# Side-chain replacements in a nanobody against an SRPBCC family protein

The target is an SRPBCC family protein from Flavobacteriaceae.

Target sequence: MSDWFADSLTTIEGEYNQTYSKSDYLEFLKWDSVFDPNYEILEIEQKNGIVKAKISKSDKRISFLHEEPFITNQTIKFQNDKIISVQTEYVDFNETTWERNKNGLLSWIDENHPELNGFIYDQTKSGGIKFLKAIELYKSKK

Starting nanobody, numbered sequentially rather than by an antibody scheme: EVQLVESGGGVVQPGGSLRLSCVASRIIFRLRDMAWYRQTPGNQRDWLATIKPSGKAYYADSVKGRFTVSRDNAKNTVYLQMNSLRPEDTALYYCRDAKFGYWGQGTLVTVSS

This is the structural model for those sequences.
């Protein structure tokens, strides 16, 4: 996986552009892996050296907060056979569901398990582990 | 394109105070959770505090009781009031839209005697 990325790459989501070093991007992927992600390629094409793909992603965090998989359109650009940018456009992102579940979890954790506060904002491996614990505690209260 | 611009960093003695500001543009600021992070060389960015649209705030244990986050929706600005500063608080400080937005250049805080 690390051999696929250039030394620096840009992620694009709407009006947000974020540039990562390869090492910083790999650290972000470690956080993401905590949630046991599952990917399904729904559509894929190559046009003029650019890969466009429609991807379904589900994991423990997405299932809890969004309830449905993330469906995204990805545009991947290359330089010297390395990935230099990944543009993501969400298809039917349900912000109302996401915010409701996020706020419910945050409030309940602050009241019942305040030692876990910050779990949702901490994008380290340790933060991801806290996030899973928060979800498990919340779900078992029912 | 979204822009988040931090300011207010500087050099301060241990025990001193600083107030950081972050001005946002091209987002619906009044609806956003806004957060502060900091980074020391060779380490990942650490989350410090988040303030919700309602004004409810959450803090990392390392800064709780010393730092206060606040917002002014009319000015699209989030603040971090930092009191009782320690040498360990020396870092680049960044604000962020909690939906993993843009990272600016940050504002440098140096705490030294």

All structures and effects on binding described here are computed predictions, not laboratory measurements.

## Step 1: Arg56 and Ile58

With arginine in place of Lys56 and isoleucine in place of Tyr58, the nanobody is strongly disfavored by the calculation. In the starting CDR2, Lys56 forms a salt bridge with target Asp110, while Tyr58 rests against target Leu106 and Asp110. The variant has no reliable pose. Since arginine keeps the charge, the lost ring is the likelier cause. The starting design remains the incumbent.

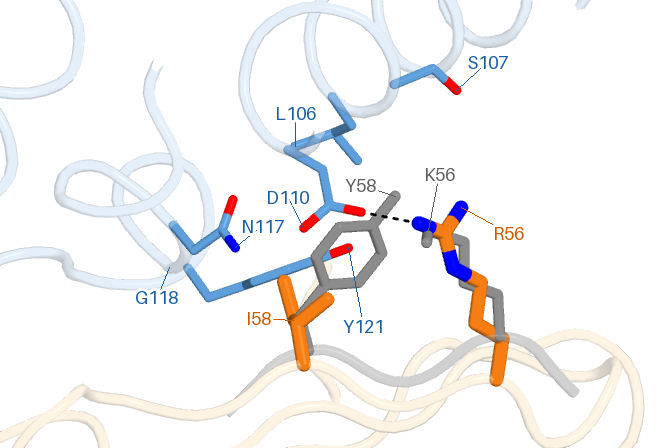
Isoleucine in place of Tyr58 and arginine in place of Lys56 (old side chains gray, new orange), with target residues including Leu106 and Asp110 in blue. Throughout, dashed lines are the polar contacts of just the one model drawn; a bond that most other predictions lack is treated as absent in the text.

## Step 2: Val33 and Thr100

Valine in place of Asp33 and threonine in place of Phe100 are expected to give a much weaker binder. Asp33, in CDR1, pairs with target Lys102 and hydrogen-bonds to target Tyr121, which valine's side chain cannot do. Phe100, in CDR3, has no consistent contact to lose. The variant cannot be placed with confidence.

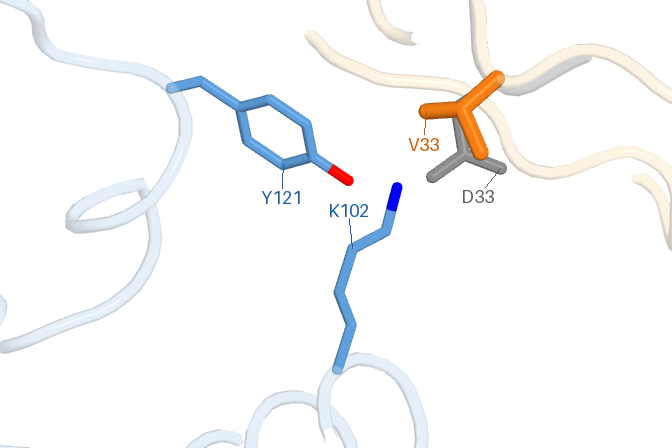
Valine in place of Asp33, overlaid on the incumbent's pose, with target Lys102 and Tyr121.

## Step 3: Leu32, Val101 and Asn102

The calculation heavily disfavors leucine in place of Arg32, valine in place of Gly101 and asparagine in place of Tyr102. Arg32 in CDR1 has no stable contact, and the two CDR3 residues only graze the target strand spanning Tyr16 to Gln18. Such light contacts do not explain why the pose becomes uncertain.

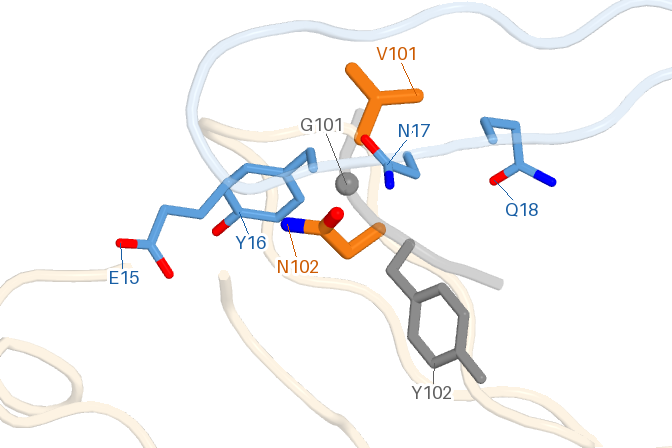
Asparagine in place of Tyr102 and valine in place of Gly101, overlaid on the incumbent's pose, with target Glu15 to Gln18.

## Step 4: Asp58 and His97

Aspartate in place of Tyr58, with histidine in place of Asp97, is strongly disfavored. The incumbent's Asp97, in CDR3, touches and hydrogen-bonds to target Tyr16. No dependable pose emerges, perhaps because that bond is disturbed or because Asp58 would bring negative charge toward target Asp110.

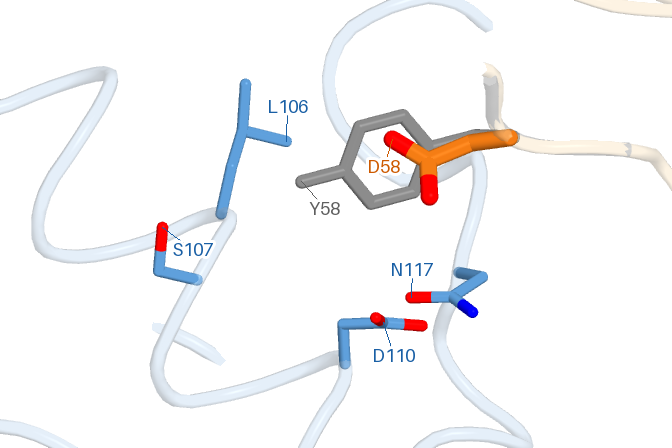
Aspartate in place of Tyr58, overlaid on the incumbent's pose, with target Leu106 and Asp110.

## Step 5: Thr33 and Thr100

A much weaker binder is expected with threonine in place of both Asp33 and Phe100. The pose is again unresolved. A hydroxyl at position 33 does not rescue the combination from step 2, consistent with a need for negative charge opposite target Lys102, although both variants share Thr100.

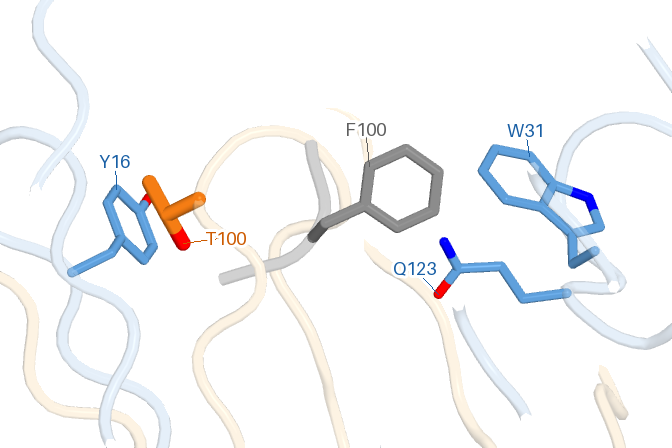
Threonine in place of Phe100, overlaid on the incumbent's pose, with target Tyr16, Trp31 and Gln123.

## Step 6: Gln26, Gly33 and Asp50

Glutamine in place of Arg26, glycine in place of Asp33 and aspartate in place of Thr50 are sharply disfavored together. Arg26 in CDR1 merely brushes target Glu15, but Asp33 and CDR2's Thr50 both engage target Tyr121. Removing one side chain and charging the other may explain the lack of a credible pose.

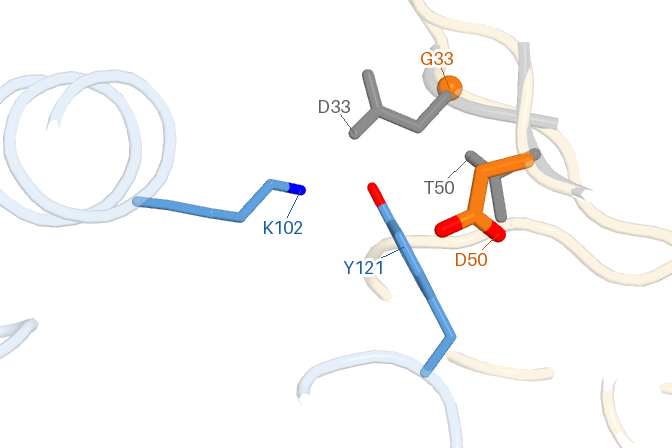
Aspartate in place of Thr50 and glycine in place of Asp33, overlaid on the incumbent's pose, with target Lys102 and Tyr121.

## Step 7: Leu52 and Tyr100

Leucine in place of Lys52 and tyrosine in place of Phe100 are expected to give a stronger binder. Position 52, in CDR2, trades a hydrogen bond to target Asn103 for nonpolar contact with target Leu106. Tyr100 settles against target Glu13 and Tyr16, where phenylalanine made no lasting contact. Either gain may outweigh a new approach of binder Asp33 to the like-charged target Glu99. This variant becomes the incumbent.

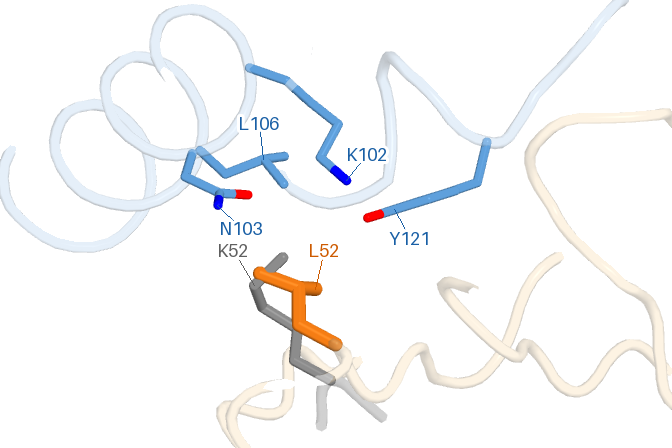
Leucine in place of Lys52, with target Lys102, Asn103, Leu106 and Tyr121.

## Step 8: Asn32 and Asn33

Asparagine in place of both Arg32 and Asp33 is strongly disfavored by the calculation. No trustworthy pose results. Arg32 only skims target Tyr16, and asparagine nearly matches aspartate in shape, so the lost charge pairing with target Lys102 is a plausible cause.

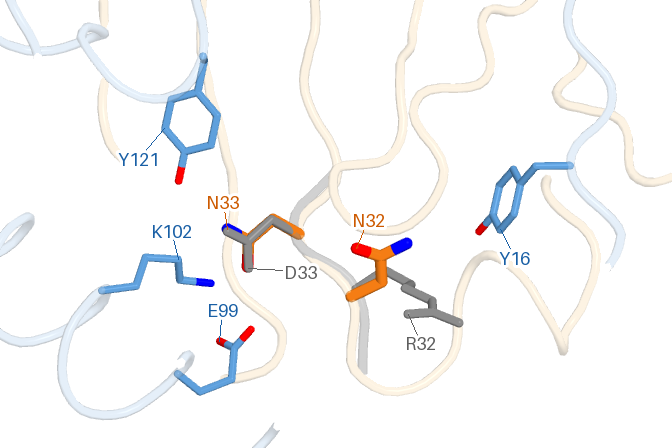
Asparagine in place of Arg32 and Asp33, overlaid on the incumbent's pose, with target Tyr16, Glu99, Lys102 and Tyr121.

## Step 9: Thr28, His59 and Phe98

With threonine in place of Ile28, histidine in place of Tyr59 and phenylalanine in place of Ala98, the design is favored by the calculation. In CDR3, Ala98 touches only target Tyr121, whereas Phe98 also reaches Ile120 and Gln123. Neither Thr28 nor His59 holds a contact, so the larger ring probably contributes most, though it is not tested alone.

Elsewhere, binder Asp33, Gln44 and Trp47 gain packing against target Tyr121, Thr124 and Asp122, respectively, while Leu52 loosens from target Leu106. All three replacements pass into the incumbent.

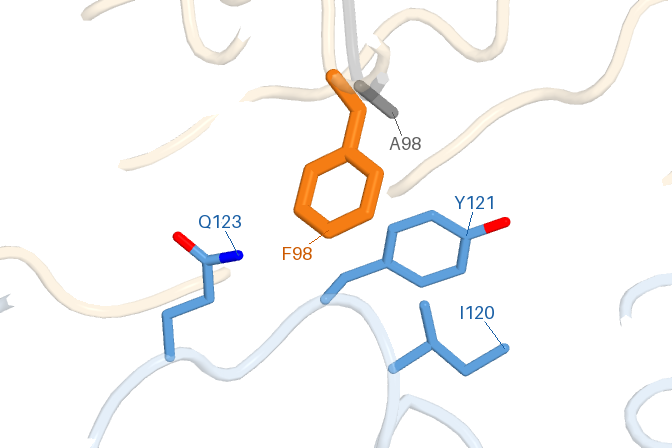
Phenylalanine in place of Ala98, with target Ile120, Tyr121 and Gln123.

## Step 10: Val33 and Tyr96

Valine in place of Asp33 and tyrosine in place of Arg96 yield a far weaker predicted binder. The pair removes both the carboxylate facing target Lys102 and the CDR3 arginine that hydrogen-bonds to target Gln123. Either loss could account for the uncertain pose.

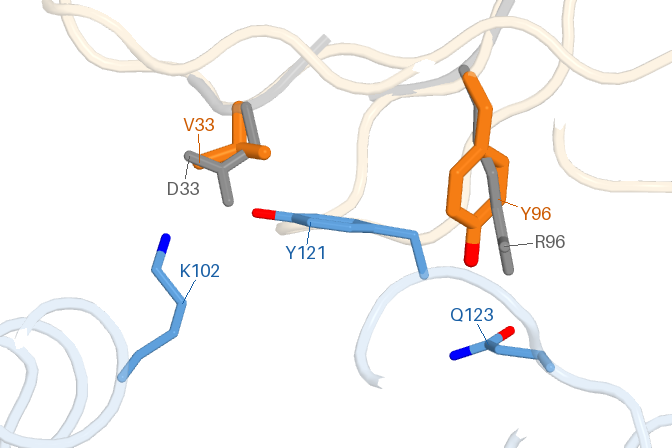
Valine in place of Asp33 and tyrosine in place of Arg96, overlaid on the incumbent's pose, with target Lys102, Tyr121 and Gln123.

## Step 11: Asn32, Ile58 and Thr100

Asparagine in place of Arg32, isoleucine in place of Tyr58 and threonine in place of Tyr100 are disfavored. Asn32 lacks the hydrogen bond that Arg32 now makes to target Tyr16. Ile58 keeps target Leu106 and Asn117 but loses Asp110, and Thr100 keeps target Tyr16 but loses Glu13. New CDR2 contacts apparently fail to compensate for the shorter side chains.

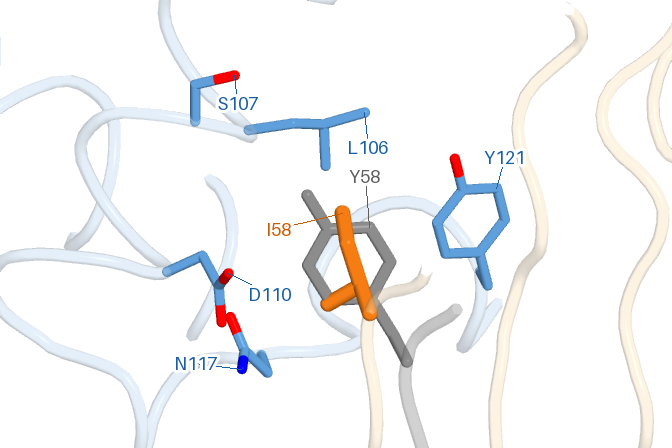
Isoleucine in place of Tyr58, with target Leu106, Asp110 and Asn117.

## Step 12: Tyr26, Phe58 and Trp100

With tyrosine in place of Arg26, phenylalanine in place of Tyr58 and tryptophan in place of Tyr100, a much weaker binder is expected. The incumbent's salt bridge from Arg26 to target Glu15 disappears, Phe58 misses target Asn117, and Trp100 misses target Glu13. Keeping both rings aromatic does not preserve their contacts, though the lost charge may matter as much.

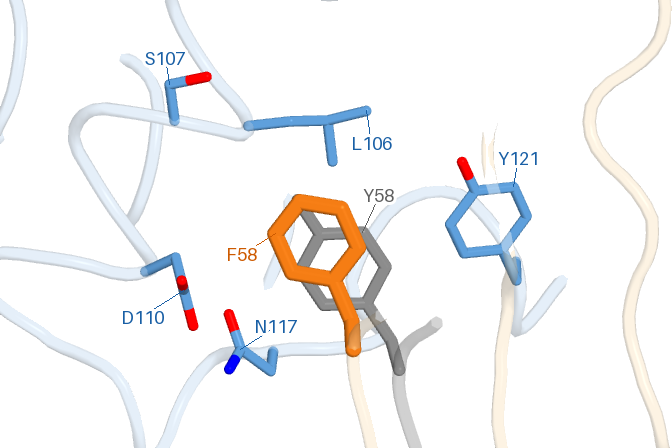
Phenylalanine in place of Tyr58, with target Leu106, Asp110 and Asn117.

## Step 13: Lys32 and Leu33

Lysine in place of Arg32, with leucine in place of Asp33, is heavily disfavored. The variant has no convincing pose. Lysine conserves the charge, so suspicion falls on leucine, which cannot make the polar bonds to target Lys102 and Tyr121.

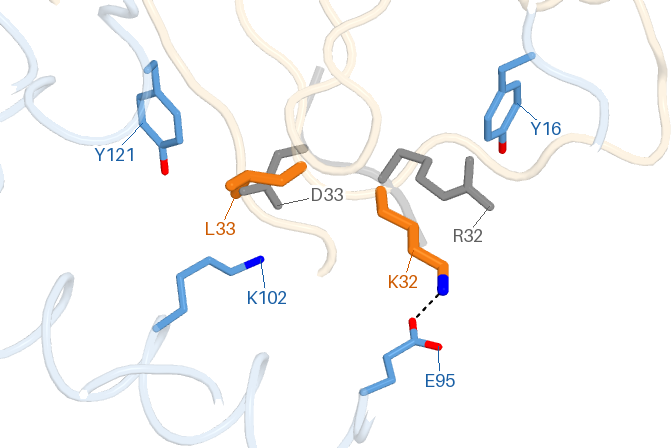
Leucine in place of Asp33 and lysine in place of Arg32, with target Tyr16, Glu95, Lys102 and Tyr121.

## Step 14: Val33 and Thr100

Valine in place of Asp33 and threonine in place of Tyr100 are expected to weaken binding greatly. The nanobody shifts its pose. Val33 still touches target Tyr121, but the hydrogen bond and salt bridge are gone. Position 100 exchanges contact with target Glu13 and Tyr16 for a backbone hydrogen bond to Tyr20, apparently too little in return.

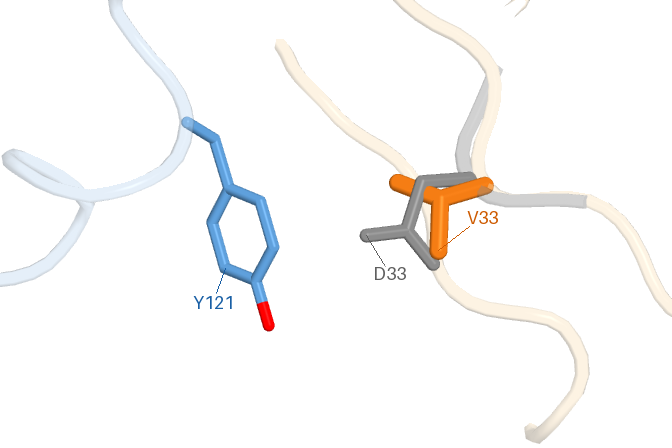
Valine in place of Asp33, with the incumbent overlaid on the new pose, beside target Tyr121.

## Step 15: Gln52, Phe100 and Tyr101

Glutamine in place of Leu52, phenylalanine in place of Tyr100 and tyrosine in place of Gly101 are disfavored by the calculation. Gln52 hydrogen-bonds to target Asn103, which leucine only brushes, and Phe100 retains target Glu13 and Tyr16. Tyr101 leans on target Tyr20 but loses glycine's backbone hydrogen bond to it, which may be the cost.

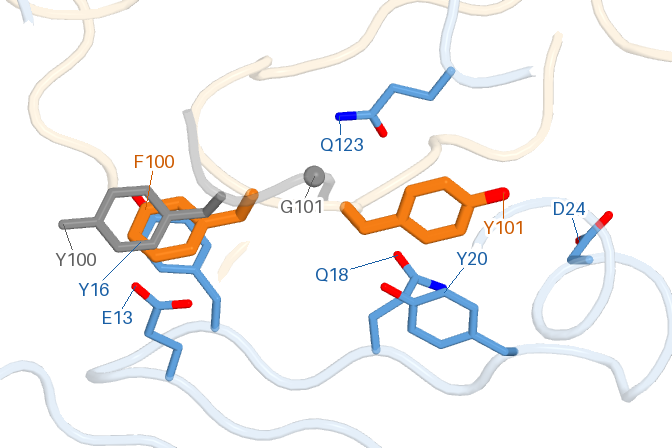
Tyrosine in place of Gly101 and phenylalanine in place of Tyr100, with target Glu13, Tyr16 and Tyr20.

## The final design and the target's preferences

The best design is that of step 9, carrying Thr28, Leu52, His59, Phe98 and Tyr100. Its interface is confidently modelled, and it is expected to be a much stronger binder than the starting nanobody.

Final sequence: EVQLVESGGGVVQPGGSLRLSCVASRITFRLRDMAWYRQTPGNQRDWLATILPSGKAYHADSVKGRFTVSRDNAKNTVYLQMNSLRPEDTALYYCRDFKYGYWGQGTLVTVSS

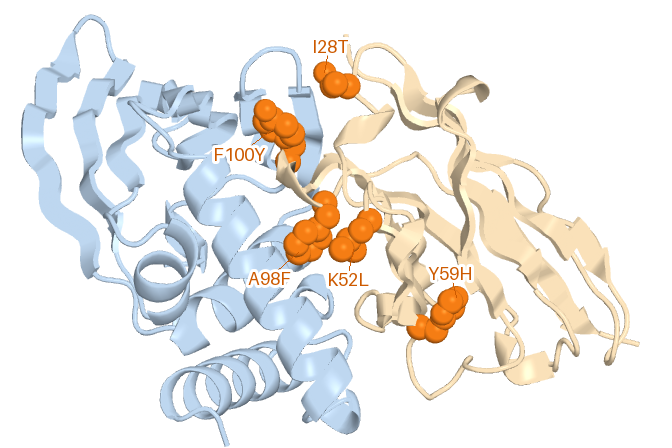
The final complex, with the target pale blue, the binder pale orange and side chains that differ from the start as orange spheres.

The predictions favor a binder that surrounds target Tyr121 with Asp33, Thr50, framework Tyr37 and Trp47, and an aromatic ring at position 98. A second cluster, including binder Arg32, Asp97 and Tyr100, meets target Tyr16 with hydrogen bonds and ring packing. Complementary charges flank these patches: binder Arg26, Arg45, Lys56 and Lys99 pair with target Glu15, Asp24, Asp110 and Glu95, respectively.

The calculation also prefers designs that keep aspartate at 33 opposite target Lys102, tyrosine at 58 against the target helix bearing Leu106, and glycine at 101. Neutral residues at 33, other side chains at 58, threonine at 100 and bulk at 101 appear only in disfavored variants. They seem best avoided, although none is tested alone.